# Shaping a helical minibinder against a Planctomycetia protein

The starting design was a 92-residue minibinder with four helices and no dependable placement on its target, a carboxypeptidase regulatory-like domain-containing protein from Planctomycetia. All structures and outcomes here were predicted by calculation, not measured.

Target, possibly a single domain: MMSRACNDYWRWAVVALAVLVMGCDSGPKRVPVSGRVLIDGQPLKTGTVMVAPADERAAFGQIDSEGRFTLTTEKEGDGCVAGSHRATVTATEILNPNETRLLVPPRYMDLSASALTVTIEGPTEDLLIELSWEGGHPQTIRTESAGDIDPNAM

Starting binder: DDKKKVVKIVKKIFKALKLMFKKYGDDPAFKDIVEKLLQLLTDYSKKGKYKKVVKFVEKLVKKYPKDSSKFYLALLIIYDIIMQLIKKEENQ

Predicted structure:
């Protein structure tokens, strides 16, 4: 199959073995993931999505003014491993040097309390994350008082 | 105007980290994290080296995303605030 004129191809037996090692089934396969975050049916216009696979590195995505995000684990836009994973959404608004408003219920910012699960079956541009205040409202924290946040006060 | 706002925000993050240190300071790993973050934030406020702060916080959040302790929640809030600062400077 290989000719002598292609000595770098004497490594095709080694390359075939290396391809089996480097590219197939031997490591985590990340797929591109982008989507949108809504809160009470409206685009969330800032914030950070984190998707936390159980056994792999977490993926992060910044939420733009249209509510869209693209996940990155290591290289920009490389996405996330497939599976069903817990996720968080963190969003804040700086009102002044002393006050920061939480733009999502605090329960979505804590993996142990988060009700967010995302399912990634393959490449997608339409991952939808739907959040709800459940009748609650944005909370304001002050930098002088770390005890002003009540994650259970909805 | 925006530069003064950024410096004030960094100082508030600095104060919040000191409060977290008082609350969680018995954990040696947390103490080391807070001290390093304070140094990086000082460098940011003086030299505009926010990328080092971002990378350090990002590493911590990626390291602890499955930890149910409340200090990683504070790290996520800090990360989001810093990313807002970066977006604001990039859009200037």
């Amino acid at each position: 199959m290989m000719s002598r004129a292609c000595n770098d191809y004497w490594r095709w037996a080694v390359v075939a073995l290396a391809v089996l090692v480097m590219g197939c089934d031997s490591g985590p396969k990340r797929v591109p993931v982008s989507g949108r975050v809504l809160i009470d049916g409206q685009p969330l216009k800032t914030g950070t999505v984190m998707v936390a696979p159980a056994d792999e590195r977490a993926a992060f995505g910044q939420i733009d003014s249209e509510g869209r995000f693209t996940l990155t684990t290591e290289k920009e836009g490389d996405g996330c491993v497939a599976g069903s994973h817990r996720a968080t959404v963190t969003a804040t608004e700086i009102l002044n040097p002393n006050e920061t408003r939480l733009l999502v219920p605090p329960r979505y910012m804590d993996l142990s309390a988060s009700a967010l699960t995302v399912t990634i079956e393959g490449p997608t541009e339409d991952l939808l994350i739907e959040l709800s205040w459940e009748g609650g409202h944005p909370q304001t924290i002050r930098t002088e008082s770390a005890g002003d946040i009540d994650p259970n006060a909805m | 105007d925006d530069k003064k706002k950024v410096v004030k925000i960094v100082k508030k993050i600095f104060k919040a980290l000191k409060l977290m240190f008082k609350k969680y300071g018995d954990d040696p790993a947390f103490k080391d994290i807070v001290e390093k973050l304070l140094q990086l934030l000082t460098d940011y406020s003086k030299k505009g080296k926010y990328k080092k702060v971002v990378k350090f916080v990002e590493k911590l959040v990626k390291k602890y995303p499955k930890d149910s302790s409340k200090f990683y929640l504070a790290l996520l809030i800090i990360y989001d605030i810093i990313m807002q600062l970066i977006k604001k400077e990039e859009n200037q």

Each design was compared with its parent, the best design up to that point. Residues belong to the binder unless labelled as the target's.

## 1. Lys12Ala

Lys12, in helix 1, had no assignable partner. With alanine the modelled interface improved, and this design became the parent. Ala12 rested against target Thr143, suggesting that removing a long, charged side chain let the helix approach.

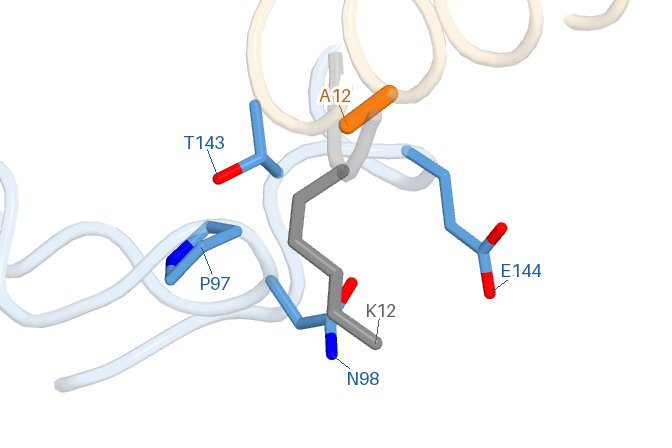
Lys12Ala (old side chain gray, new orange) with target Pro97, Asn98, Thr143 and Glu144 (blue). Throughout, dashed lines are the polar contacts of just the one model drawn; the text goes by what most predictions agree on, which may be fewer bonds.

## 2. Lys51Arg + Glu58Lys + Lys66Arg + Gln84Arg

Lys51 and Glu58 lacked stable contacts. Loop residue Lys66 hydrogen-bonded to the backbone of target Pro53, and Gln84, in helix 4, to target Thr92. The calculation strongly disfavored the design. No reliable placement remained, perhaps because arginine could not reproduce glutamine's bonding geometry.

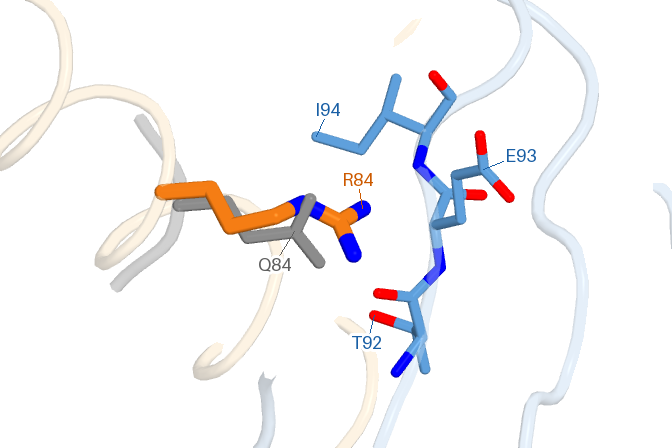
Gln84Arg, overlaid on the parent's pose, with target Thr92, Glu93 and Ile94.

## 3. Lys15Tyr + Leu40Asn + Lys52Arg + Asp67Gln

Lys15, in helix 1, formed a salt bridge with target Glu144; the others made little or no contact. The modelled interface deteriorated sharply. Placement became uncertain, possibly in part because neutral tyrosine could not preserve the charge pair.

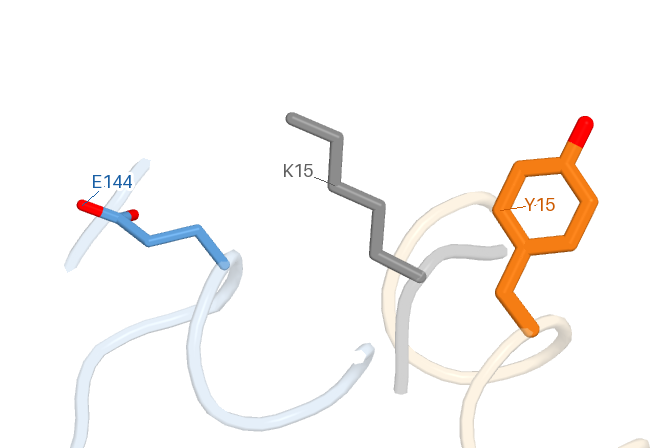
Lys15Tyr with target Glu144.

## 4. Ile9Phe + Lys59Met + Ser69Arg + Met83Lys

Ile9 lay against target Ile94 and Pro97, Ser69 hydrogen-bonded to target Asp110 and Ser112, and Met83 touched target Gln62. Lys59 had no regular partner. This combination was heavily disfavored. Added bulk or charge at the contact sites may explain why it found no clear position.

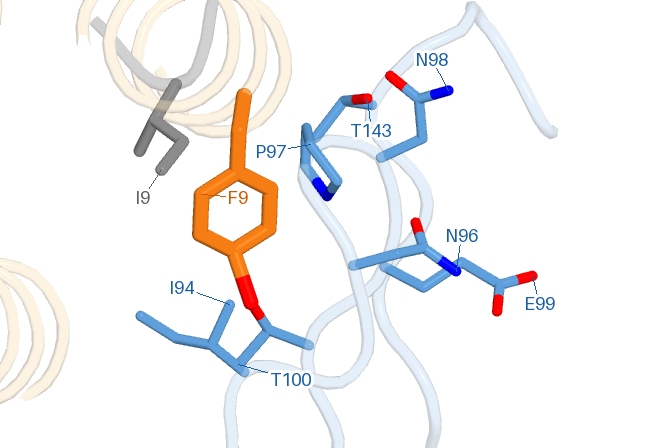
Ile9Phe with target residues including Ile94 and Pro97.

## 5. Lys23Ala + Glu58Asp + Gln84Leu

Lys23, in helix 1, formed a salt bridge with target Asp148, Gln84 bonded to target Thr92, and Glu58 was unengaged. The modelled interface deteriorated greatly. Neither alanine nor leucine can make those polar interactions, a plausible reason the binder no longer settled.

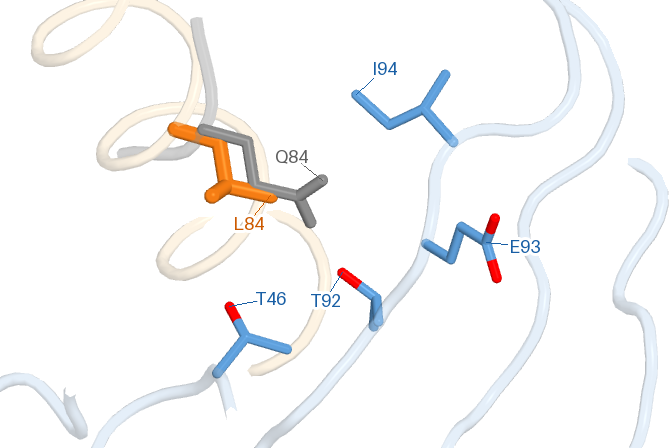
Gln84Leu with target Thr46, Thr92, Glu93 and Ile94.

## 6. Leu76Arg + Ile77Met + Asp80Ile

Along helix 4, Leu76 covered target strand residues Met50, Thr88 and Thr90, Ile77 met target Met109, and Asp80 hydrogen-bonded to target Thr48 and Thr92. The design was strongly disfavored. It lost its defined placement, probably because charge entered a packing site while a hydrogen-bonding site became nonpolar.

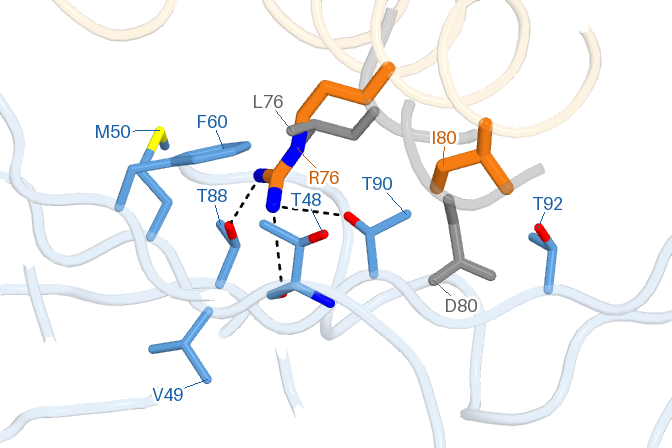
Leu76Arg + Asp80Ile with target residues including Thr48, Met50, Thr90 and Thr92.

## 7. Tyr24Asn + Glu58Asp + Tyr79Glu + Gln84Val

In helix 4, Tyr79 leaned on target Thr48 and Phe60, and Gln84 bonded to target Thr92. Tyr24 grazed target Gly147; Glu58 had no lasting contact. The modelled interface deteriorated severely. Lost aromatic packing and hydrogen bonding could each have left the placement unresolved.

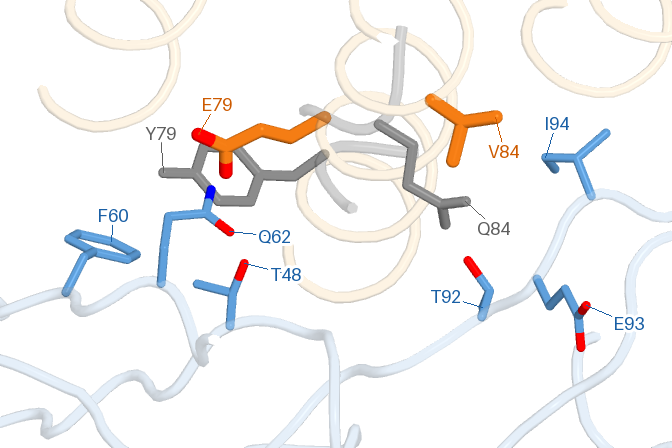
Tyr79Glu + Gln84Val with target residues including Thr48, Phe60 and Thr92.

## 8. Lys15Arg + Leu19His + Ser69Tyr

Lys15 paired with target Glu144, Leu19 touched target Ser145 and Asp148, and loop residue Ser69 bonded to target Asp110 and Ser112. The calculation disfavored this design by a wide margin. No convincing arrangement emerged; tyrosine may have been too large for serine's site.

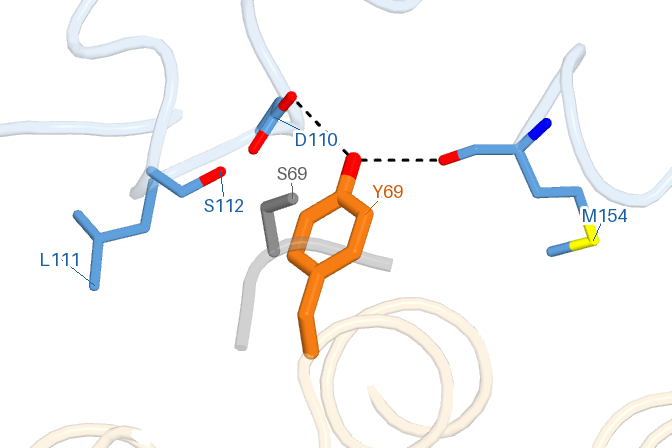
Ser69Tyr with target Asp110, Leu111, Ser112 and Met154.

## 9. Leu19Ala + Lys52Pro + Lys66Glu + Ile81Asn

Leu19 contacted target Ser145 and Asp148, Lys66 reached target Pro53 and Leu111, and Ile81 met target Ile94. Lys52 was unengaged. The design was disfavored. Its position became uncertain, perhaps through charge reversal at 66 or lost hydrophobic contact at 81.

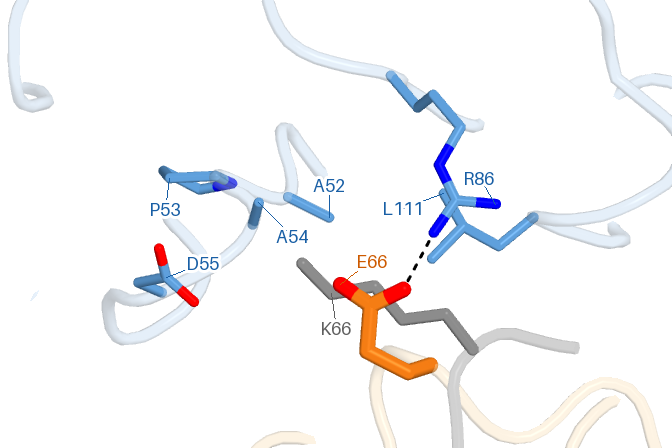
Lys66Glu with target residues including Pro53, Asp55 and Leu111.

## 10. Lys52Pro + Lys62Asp + Leu73Met

In helix 3, Lys52 lacked a partner and Lys62 brushed target Ala58. Leu73, in helix 4, sat against target Met109, Ile149 and Pro151. The modelled interface improved, and all three mutations were carried forward.

Asp62 contacted target Arg57 and hydrogen-bonded to the backbone of target Ala58. Met73 kept leucine's partners and added target Asp110. Helix 1 also exchanged contacts, gaining some along target Asn96 to Asn98 while Ala12 left target Thr143. An acid beside arginine and a more flexible hydrophobic side chain may both have helped, but their effects were not separated.

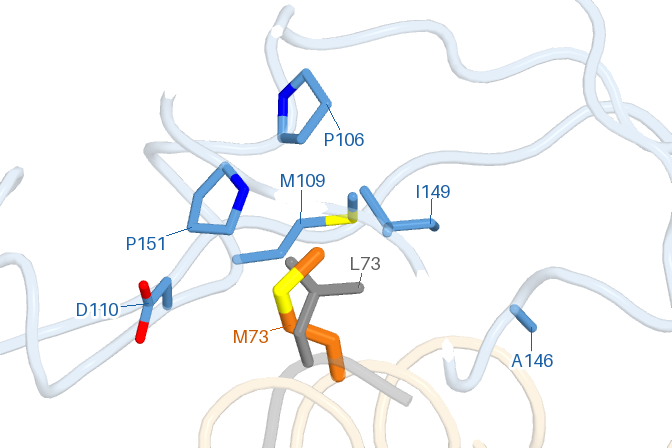
Leu73Met with target residues including Met109, Asp110, Ile149 and Pro151.

## 11. Lys11Tyr + Lys23Arg + Leu76Ala + Met83Thr

Lys11 touched target Pro97, Lys23 paired with target Asp148, Leu76 covered the patch around target Met50, and Met83 met target Gln62. The calculation strongly disfavored the result. The binder could not be placed reliably, possibly because shorter side chains left gaps beneath helix 4.

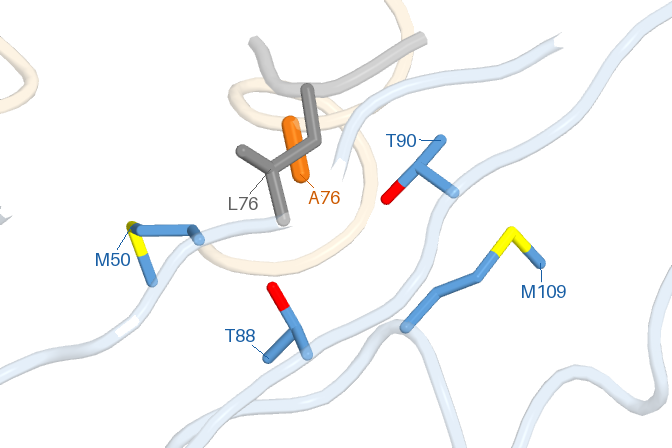
Leu76Ala with target Met50, Thr88, Thr90 and Met109.

## 12. Met73Asp

Met73 nestled among target Met109, Asp110, Ile149 and Pro151. With aspartate the modelled interface deteriorated. Asp73 held no stable contact, and helix 1 lost contacts with target Asn96 to Asn98. A short acid probably suited neither this largely hydrophobic patch nor the negative charge of target Asp110.

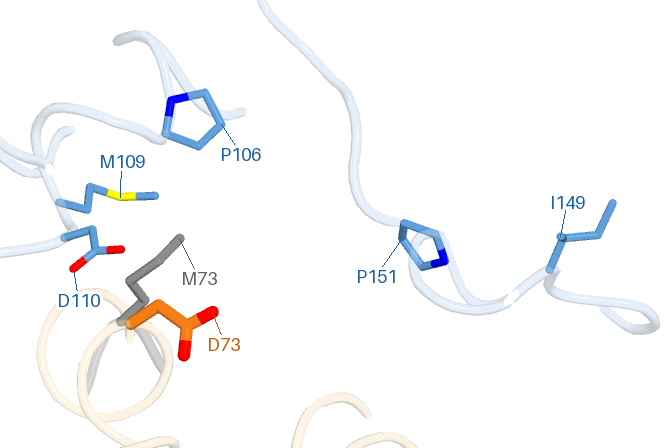
Met73Asp with target Pro106, Met109, Asp110, Ile149 and Pro151.

## 13. Lys8Val + Lys23His + Asp80Gln

Lys8 lay along target Leu95 to Pro97, Lys23 paired with target Asp148, and Asp80 bonded to target Thr48 and Thr92. The design was disfavored. The binder shifted, Val8 no longer reached target Leu95, and His23 lost the salt bridge. Gln80 packed more widely and still bonded to target Thr92, but not to target Thr48. Extra packing apparently did not repay the lost polar interactions.

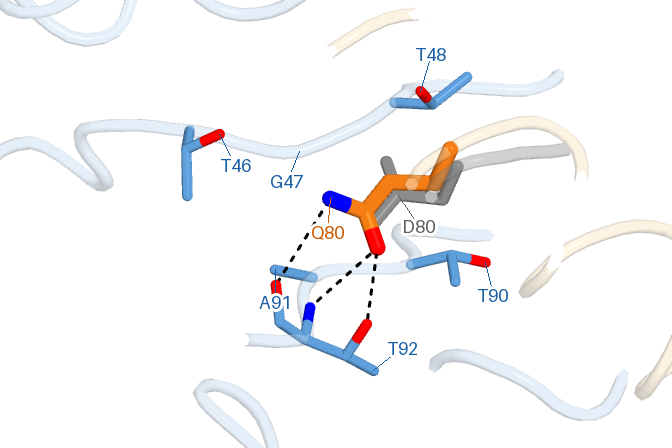
Asp80Gln, with the parent overlaid on the new pose, and target residues including Thr48, Thr90 and Thr92.

## 14. Lys8Ile + Ile9Glu + Ala16Asn + Leu19Ala

In helix 1, Lys8 contacted target Leu95 to Pro97 and Leu19 met target Glu144, while Ile9 and Ala16 only skimmed target Ile94 and Thr143, respectively. The calculation favored this design, which became the parent.

Asn16 hydrogen-bonded to target Asn98 and the backbone of target Pro97, and rested on target Thr143. Glu9 and Ile13 gained contact with target Pro97, and Met20 with target Ala146. Ile8 and Ala19 largely withdrew, and Lys11 and Lys15 lost their contacts with target Pro97 and Asn98. Asparagine's amide plausibly secured this loop, although no design tested it alone.

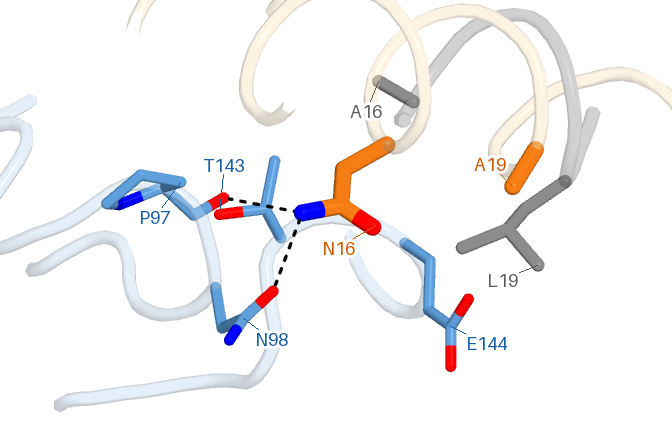
Ala16Asn + Leu19Ala with target Pro97, Asn98, Thr143 and Glu144.

## 15. Leu17Val + Met73His + Leu76Phe

Leu17 grazed target Thr143, while Met73 and Leu76 occupied the patches around target Met109 and Met50. The modelled interface deteriorated. Val17 had no steady partner, His73 lost target Ile149, Phe76 lost target Thr88, and Asn16 lost its hydrogen bonds. Rigid rings may have fitted less well than aliphatic side chains.

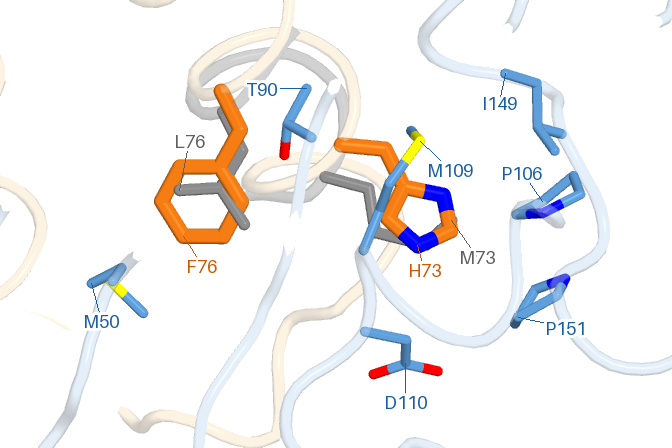
Met73His + Leu76Phe with target residues including Met50, Thr90, Met109 and Ile149.

## 16. Ser68Met

Loop residue Ser68 had no consistent target contact. Its replacement was disfavored. Met68 made none either, yet Ala12, Ile13 and Asn16 lost contacts with target Pro97 as Ile8 and Lys11 gained them. The local contacts did not explain this result.

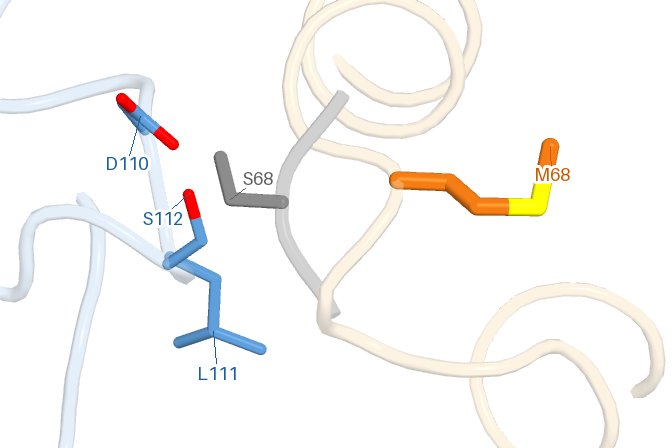
Ser68Met with target Asp110, Leu111 and Ser112.

## The resulting binder

Design 14 was the best overall, strongly favored over the start and with a confidently predicted interface. It carried Lys8Ile + Ile9Glu + Lys12Ala + Ala16Asn + Leu19Ala + Lys52Pro + Lys62Asp + Leu73Met. Both Leu19Ala and Lys52Pro had appeared in disfavored design 9, so a combination's outcome was no verdict on each member.

Final binder: DDKKKVVIEVKAIFKNLKAMFKKYGDDPAFKDIVEKLLQLLTDYSKKGKYKPVVKFVEKLVDKYPKDSSKFYMALLIIYDIIMQLIKKEENQ

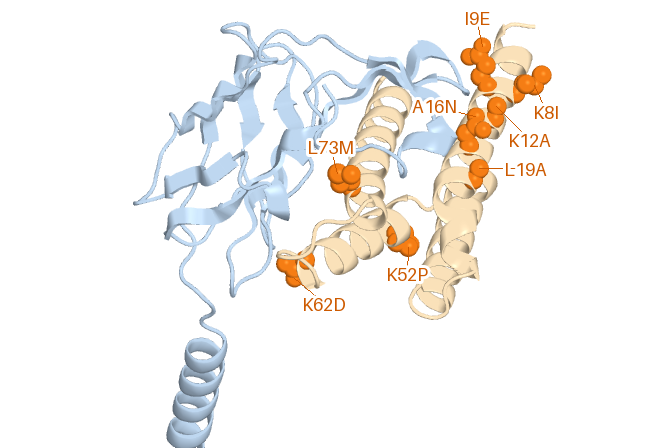
The final complex, with the target pale blue, the binder pale orange and mutated side chains as orange spheres.

## What this target wants

The predictions favored helix 4 lying across the target's strands, with aliphatic side chains at 73, 76 and 77 against target Met50, Met109 and their surroundings, and aromatic Tyr79 beside target Phe60. Polar Asp80 bonded to target Thr48 and, with Gln84, to target Thr92.

Around this core, they favored a small residue at 12, an amide at 16 for the target's Pro97 and Asn98, and complementary charges: Lys23 for target Asp148 and Asp62 near target Arg57.

Single mutations argued against lysine at 12, aspartate at 73 and methionine at 68. Less directly, combinations argued against replacing Lys23, Asp80 or Gln84, enlarging Ser69, or putting a charged, tiny or aromatic side chain at 76.